# Designing an antibody Fv against a FeoA-like domain

The target was a ferrous iron transporter FeoA-like domain-containing protein from Chromatiaceae.

Target sequence: MDQRVSTSLTLAQLPVGACAVVTRIVGGHELHRKLRGLGIRLGTELRVEHRRGSGLVVSAGNTRIALGGGIVEKLTVSRLDQPS

Starting Fv: VH: EVKLHQSGAELVNPGASVKISCKAPGYTITAFIMEWVKQRPGHGLEWIGEIFTGNGNTNYNEKFKDKATFTADTSSNTAYMQLSSLTSDDSAVYYCAKNLFIYWGQGTTVTVSS VL: DIELTQSPSSMYASLGERVTITCKASQDIEEYLNWFQQKPGKSPKTLIYHAALLEDGVPSRFSGSGSGQDYSLIISSLEFEDMGIYYCLQFYSLPLTFGGGTKLELK

A model of the two together, with the target as the first chain:
């Protein structure tokens, strides 16, 4: 079993205030490029700032990024701030 | 834009320990994953493991689990790798990396005298 | 562990030549593979992430392709500054593993 990607935790499932790193993007190269244009790629560290409908506003570094519900369900993440 | 700064070169005796630091620039997200990599001449790159700096969780390459110990200080955005019981096989350049190897430190050369 | 086999281990090529370096994984890694360039005395530099996506600031003569177990890095027209060692890395599963490297030298 693939330990690094086994949880299937999506960005959509994170509570406000959670910090995570993007480990998978479920989609083709066009989605990867679209997200890269927004500043999001595999390995990007995010914090969930606000919920808005089915989507989220996240921060990556100093930039806030609004993501729709369809996109937040395609981002698999690992939490960075979950208590051990 | 992200610069990782590693501590300086080390010349050490066999059997000693060294502790390498890797400082990430400060910003609003202080929890991250730091990766550690070994490079010996002629042996390429080897993944040593990683630390989640926010909670201290680690994943070690089994090859290095009795050699390397990771720690972190989130208040200073610094990760550390301690190498113990040094032998000549531990002489190498050691790198830290962040964001799945998009950002790399400058490397720290460890030389174990024979 | 997932083994990455790079080919060739070293090669000579002429300026302007098309260069292809391959990386074969011991199992399907679903394009979770990056390519790096390392010049003498320098840290590795990411060229390609997720098999085919070009990093910012990397010349367009570099490209990546592949899926499943078979991946390639292509330099469409070799330049002098492309000399160095090229590595692939899989980040599909732990432990993360690198290919053995490909040393690229100019004729």
């Amino acid at each position: 079993m693939d330990q690094r990607v086994s949880t299937s935790l999506t960005l959509a499932q994170l509570p406000v205030g959670a910090c995570a790193v993007v480990t998978r993007i479920v989609g083709g190269h066009e989605l990867h490029r679209k997200l890269r244009g927004l500043g999001i790629r595999l390995g990007t560290e995010l914090r969930v700032e606000h919920r808005r409908g089915s989507g989220l506003v996240v921060s990556a570094g100093n930039t806030r990024i609004a993501l729709g519900g369809g996109i937040v369900e395609k981002l698999t993440v690992s939490r960075l701030d979950q208590p051990s | 834009e992200v610069k990782l700064h590693q501590s300086g070169a080390e010349l050490v005796n066999p059997g000693a320990s060294v502790k390498i630091s890797c400082k990430a620039p400060g910003y609003t997200i202080t929890a991250f994953i730091m990766e550690w990599v070994k490079q010996r001449p002629g042996h390429g790159l080897e993944w040593i493991g990683e630390i989640f700096t926010g909670n201290g969780n680690t994943n070690y390459n089994e090859k290095f689990k009795d050699k390397a110990t990771f720690t972190a200080d989130t208040s200073s955005n610094t990760a550390y790798m301690q190498l113990s019981s040094l032998t000549s096989d531990d002489s190498a350049v050691y790198y830290c990396a962040k964001n799945l190897f998009i950002y790399w430190g400058q490397g720290t050369t460890v030389t174990v005298s024979s | 562990d997932i083994e990455l086999t790079q080919s060739p281990s070293s090669m000579y090529a002429s300026l302007g030549e098309r260069v292809t370096i391959t990386c074969k994984a011991s199992q399907d890694i679903e394009e979770y593979l990056n390519w790096f360039q390392q010049k003498p005395g320098k840290s590795p530099k990411t060229l390609i992430y997720h098999a085919a996506l070009l990093e910012d600031g990397v010349p367009s003569r570099f490209s990546g392709s592949g899926s499943g177990q078979d991946y390639s890095l292509i330099i469409s027209s070799l330049e002098f500054e492309d000399m160095g060692i090229y590595y692939c890395l899989q980040f599909y599963s732990l432990p993360l593993t690198f290919g053995g490297g490909t040393k690229l030298e100019l004729k």

Nothing here was measured at the bench: every structure and every effect on binding came from a computational prediction.

## Around the target's R4 and R24

The first design swapped E to Q at position H:50, where the glutamate had formed a salt bridge with the target's R4. (H: and L: mark the heavy and light chains, each numbered sequentially; residues without a prefix are the target's.) Predicted affinity was essentially unchanged, and the starting Fv remained the template, the best design so far. The glutamine found no lasting partner, suggesting that this salt bridge contributed little.

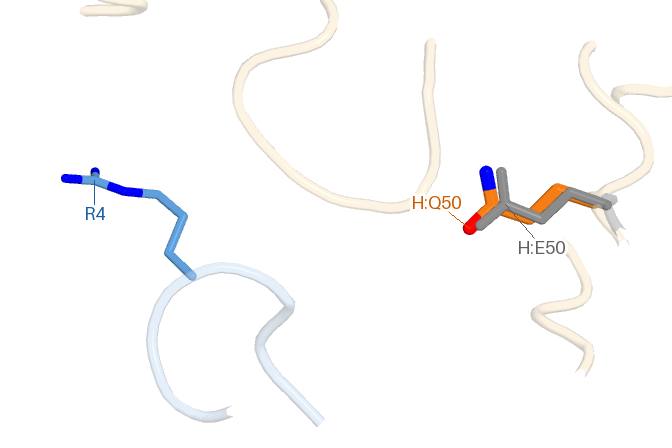
E to Q at H:50 near R4, with the old side chain gray, the new one orange and target residues blue. The close-ups each come from a single predicted structure, whose polar contacts are dashed; the text counts only contacts that most of the models share.

Next came Y to N at position L:92, whose tyrosine only grazed R4, V5 and R24. This design ranked higher and became the template. The asparagine hydrogen-bonded to R24, while H:E50 and H:F52 settled against R4. A compact amide probably suited the arginine better than a loosely placed ring.

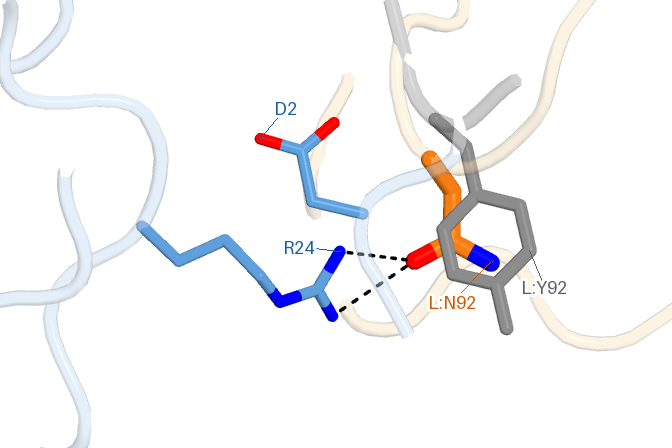
Y to N at L:92, with D2 and R24.

## The L42 patch and the neighboring helix

Two swaps were then combined: L to V at position H:100 and Y to D at position L:32. The leucine had rested on L42 and G43; the tyrosine had lain against R24 and L42 and hydrogen-bonded to the backbone of I25. Predicted affinity fell sharply, and the template stayed. No reliable binding arrangement emerged. Both swaps shortened side chains covering L42, a plausible cause, though their shares could not be separated.

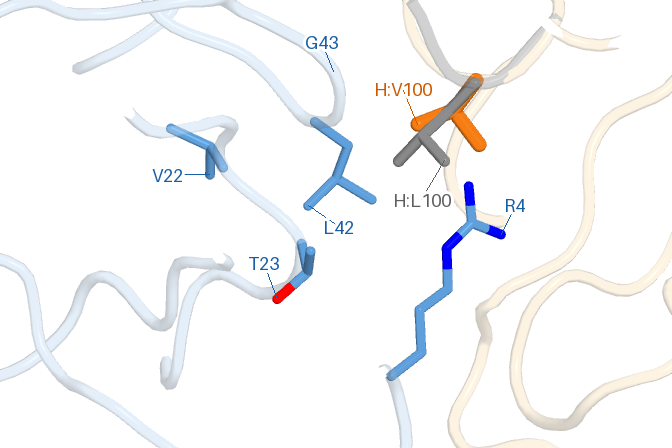
L to V at H:100, with V22, T23, L42 and G43.

Swapping L to I at position L:53 altered a side chain touching the target's helix at H32 and R33. The design ranked lower and was set aside. Isoleucine kept H32 but lost R33, perhaps because branching nearer the backbone shortened its reach along the helix.

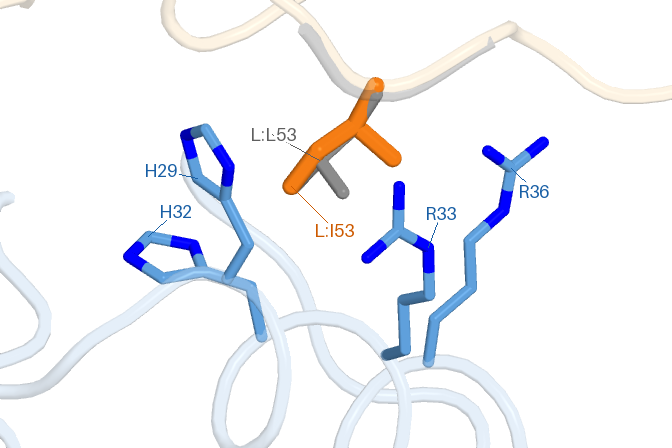
L to I at L:53, with H29, H32, R33 and R36.

The following design paired Y to F at position H:103, which had no persistent target contact, with E to P at position L:55, which had a salt bridge to R41. The pair was predicted to weaken binding greatly and was dropped. The complex could not be modelled with confidence. Proline removes the charge and restricts the backbone, making it the likelier culprit, but neither swap was tried alone.

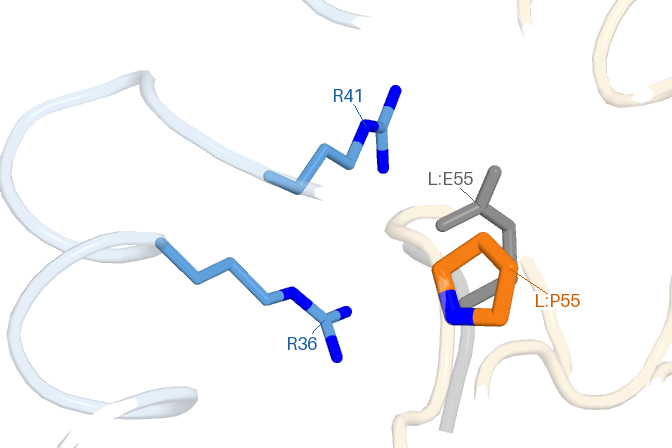
E to P at L:55, laid onto the earlier design's pose, with R36 and R41.

A single swap, Y to N at position L:32, replaced the ring that spanned R24 and L42 and bonded to the I25 backbone. Predicted affinity decreased steeply, leaving the template as it was. Again the model gave no trustworthy pose. Asparagine can form hydrogen bonds, but it probably lacked the length and broad surface needed here.

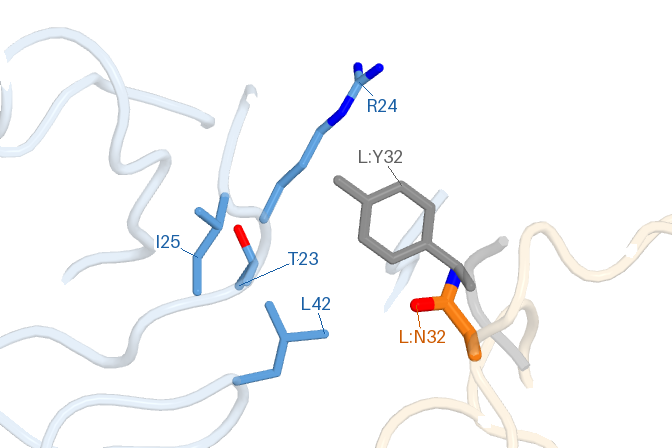
Y to N at L:32, with T23, R24, I25 and L42.

## The target's tail and the R24 edge

In the second heavy-chain loop, G to F at position H:54 accompanied N to E at position H:55. The glycine had brushed L80, and the asparagine had hydrogen-bonded to the backbone of Q82. The result ranked lower and was not kept. Phenylalanine reached D81, and glutamate preserved the Q82 bond, but H:N57 lost its bond to S84 and H:L100 slipped off L42. The added bulk, or a negative charge near D81, may have disturbed the fit.

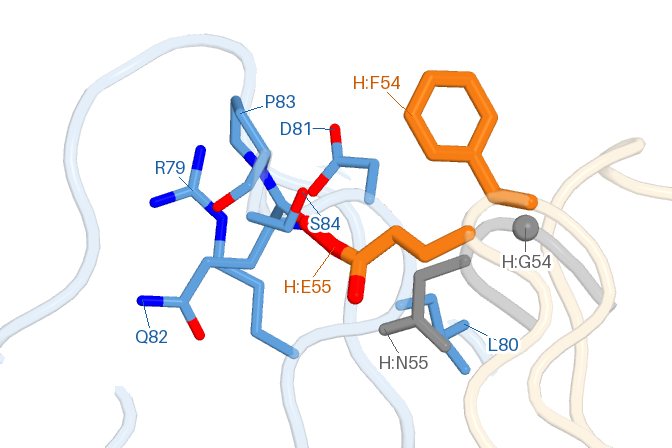
G to F at H:54 and N to E at H:55, with L80, D81, Q82 and S84.

Another design made the swap Y to E at position L:32, the tyrosine that contacted R24, I25 and L42. Predicted affinity fell, so the tyrosine stayed. Glutamate formed a salt bridge with R24 but gave up L42 and the I25 bond, and heavy-chain contacts with R4 and Q82 also disappeared. A matching charge apparently replaced only part of what the ring supplied.

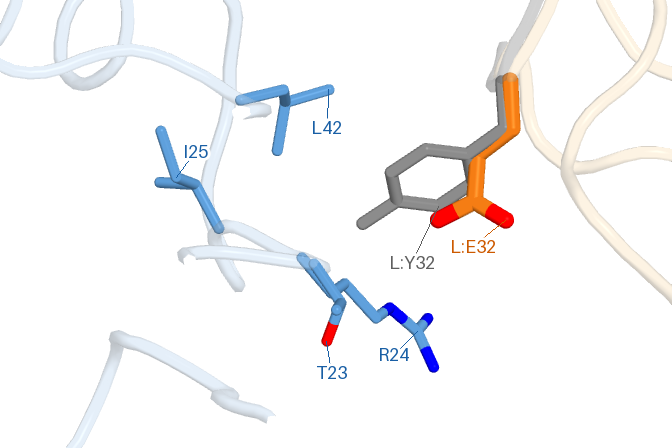
Y to E at L:32, with R24, I25 and L42.

Then N to I at position H:55 was tried, replacing the amide bonded to the Q82 backbone. It was predicted to strengthen binding, and this design became the template. Isoleucine lay along D81, Q82 and P83, although H:N57 let go of S84. Even polar residues offer nonpolar carbon, and covering that stretch seemed to be worth more than the lost hydrogen bonds.

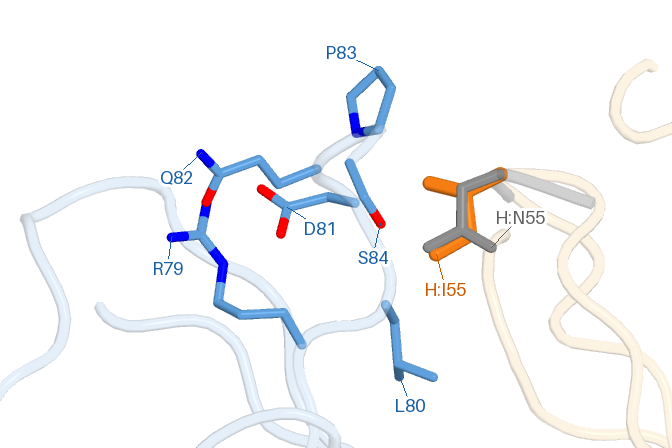
N to I at H:55, with D81, Q82, P83 and S84.

The next design combined I to T at position H:29 with I to T at position H:55. The former isoleucine had nestled among C19, E45, L46 and R47, the latter along D81 to P83. Predicted affinity decreased, and both isoleucines were retained. H:T29 made no stable contact, H:T55 held only Q82 and P83, and H:N99 and H:L100 lost G43. Threonine is smaller and more polar, so reduced nonpolar coverage at either site could explain the result.

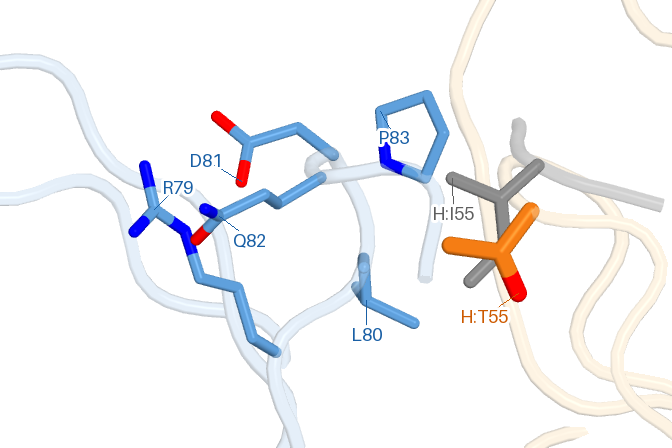
I to T at H:55, with D81, Q82 and P83.

## The helix face and the strands at V21

In the light chain, Y to F at position L:49 came with H to R at position L:50. The tyrosine had hydrogen-bonded to R36 and leaned on R36 and R41; the histidine had touched H32 and L42. This design ranked far lower and was discarded. Phenylalanine contacted L42 in place of the arginines, while L:R50 kept both neighbors and hydrogen-bonded to H32. Adding positive charge near an arginine-rich surface may have been costly, though the pairing left the cause open.

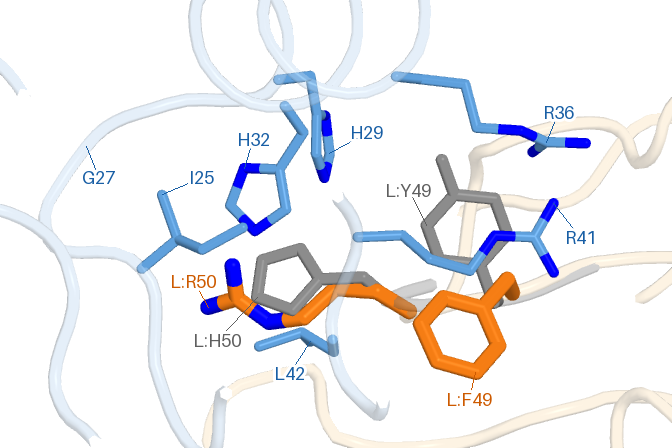
Y to F at L:49 and H to R at L:50, with H32, R36, R41 and L42.

In the heavy chain, I to T at position H:33 was joined by N to R at position H:59. The isoleucine had sat against V21, and the asparagine had scarcely reached R4. The swaps were predicted to weaken binding, so the template stood. Threonine kept V21, added L80 and hydrogen-bonded to E45, while arginine merely skimmed Q3 and T7. Farther off, L:E55 lost a salt bridge to R36. The local gains did not account for the decline.

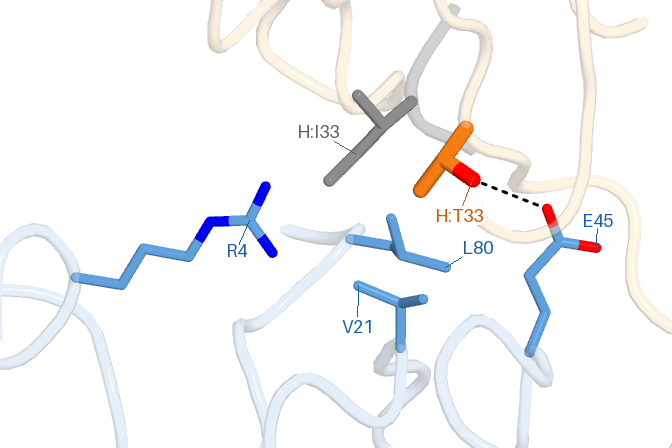
I to T at H:33, with V21, E45 and L80.

Next, I to L at position H:33 was paired with F to Y at position L:91, where the old residues touched V21 and L42, respectively. Predicted affinity rose, and both swaps entered the template. Each new side chain kept the same partner, but H:G54 and H:I55 now made backbone-to-backbone hydrogen bonds with L80, as H:I55 traded P83 for L80. The loop may have seated better, though neither swap could be credited alone.

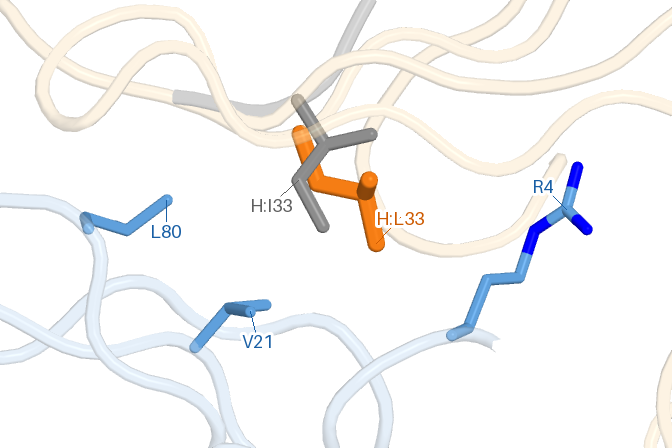
I to L at H:33, with R4, V21 and L80.

## Beside L80, H32 and L42

The swap F to I at position H:52 removed a ring touching V21, S78 and L80. The design ranked about level, and the template was unchanged. Isoleucine kept only L80, and the loop's backbone bonds to L80 vanished. Those losses left the unchanged ranking unexplained, and cast doubt on how much those bonds mattered.

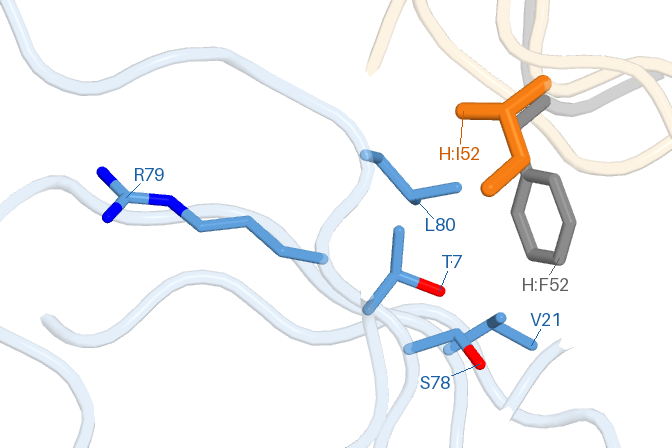
F to I at H:52, with V21, S78 and L80.

With H to S at position L:50, the residue replaced was one that hydrogen-bonded to H32 and rested against H32 and L42. Predicted affinity fell, and the histidine was retained. Serine made only glancing contact with H29, H32 and L42, probably being too short to fill the space between the helix and L42.

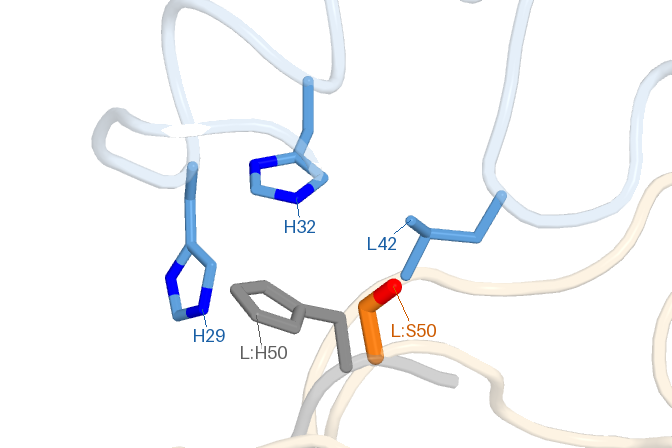
H to S at L:50, with H29, H32 and L42.

Swapping G to N at position H:54 put a side chain on a residue whose backbone bonded to that of L80. Predicted affinity held steady, and the swap was not adopted. Asparagine lost the bond and hovered near L80 and D81, another hint that this bond was dispensable.

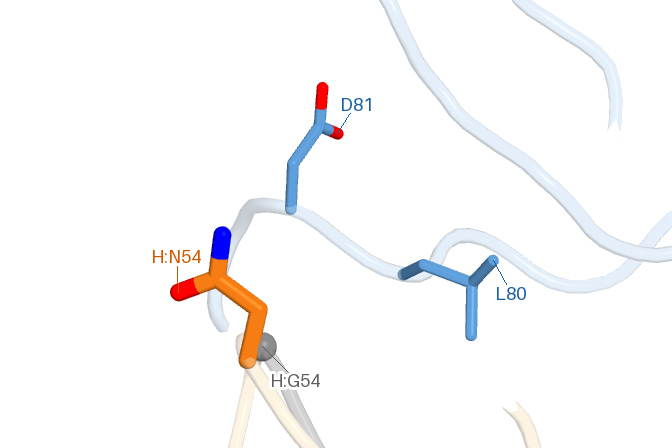
G to N at H:54, with L80 and D81.

Then T to D at position H:58, which had no regular target partner, was combined with Y to Q at position L:32, whose ring met R24, I25 and L42. Predicted affinity decreased dramatically, and neither was kept. Aspartate stayed clear of the target, glutamine only brushed T23 and R24, and L:N92 lost its bond to R24. Given the earlier single swaps at L:32, losing the tyrosine was the likely cause.

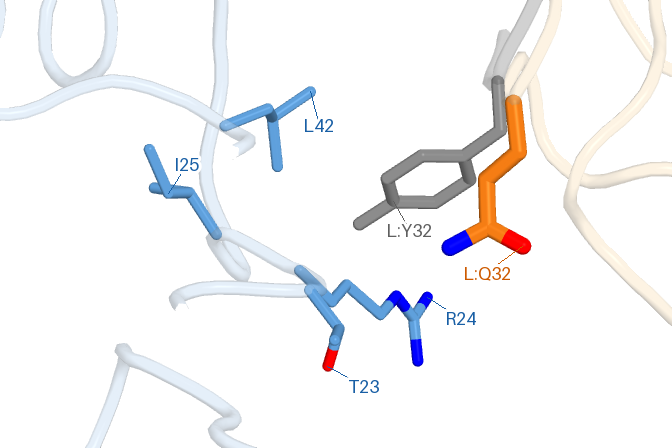
Y to Q at L:32, with T23, R24, I25 and L42.

The swap Y to W at position L:49 replaced a framework residue that hydrogen-bonded to R36 and lay against R41. It ranked about the same, so the template remained. Tryptophan lost the hydrogen bond but spread across H32, R36, R41 and L42, and that wider coverage may have compensated.

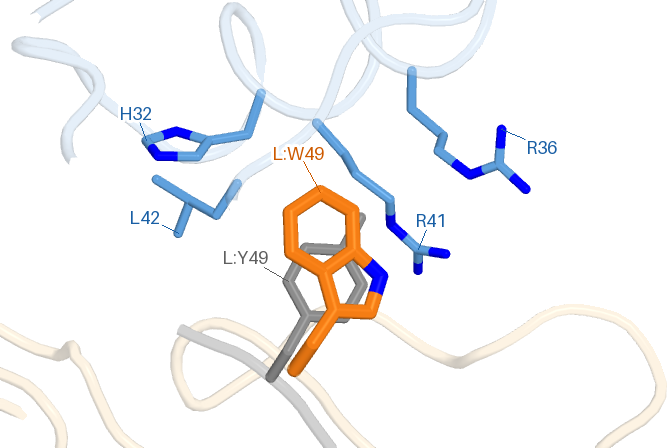
Y to W at L:49, with H32, R36, R41 and L42.

## The whole interface

The best design carried Y to N at position L:92, N to I at position H:55, I to L at position H:33 and F to Y at position L:91. It ranked far higher than the starting Fv, with a confidently predicted interface.

Final Fv: VH: EVKLHQSGAELVNPGASVKISCKAPGYTITAFLMEWVKQRPGHGLEWIGEIFTGIGNTNYNEKFKDKATFTADTSSNTAYMQLSSLTSDDSAVYYCAKNLFIYWGQGTTVTVSS VL: DIELTQSPSSMYASLGERVTITCKASQDIEEYLNWFQQKPGKSPKTLIYHAALLEDGVPSRFSGSGSGQDYSLIISSLEFEDMGIYYCLQYNSLPLTFGGGTKLELK

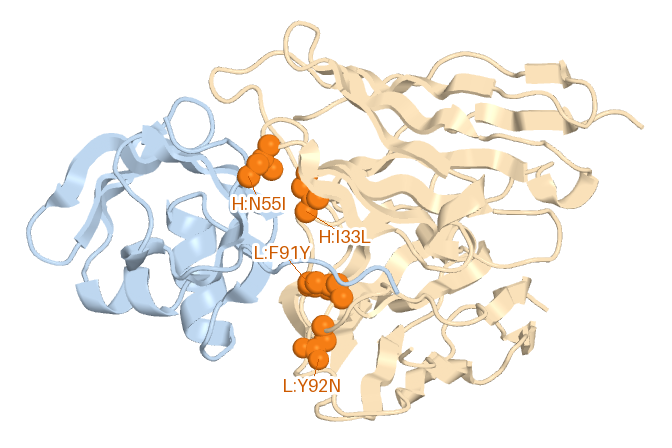
The final complex, with the target pale blue, the binder pale orange and side chains that differ from the start as orange spheres.

The predictions favored thorough coverage of L42 by L:Y32, L:H50, L:Y91 and H:L100. Tyrosine at L:32 was the clearest preference, since every design replacing it ranked lower. Beside it, R24 suited a small amide at L:92 and paired with L:E30. The helix favored histidine at L:50, leucine at L:53 and a large aromatic at L:49, while the acidic L:E55 and L:D56 met the charges of R36 and R41.

On the heavy chain, the favored design placed nonpolar side chains at H:29, H:33 and H:55, against the strands and tail, with H:K98 and H:N99 engaging E45 and G43. Positions H:50, H:52 and H:54 each tolerated a swap.

The predictions argued against shrinking the side chains around L42 or trading broad contact for an isolated salt bridge. More tentatively, because these came in pairs, they disfavored proline at L:55, arginine at L:50 and threonine at the heavy chain's nonpolar sites.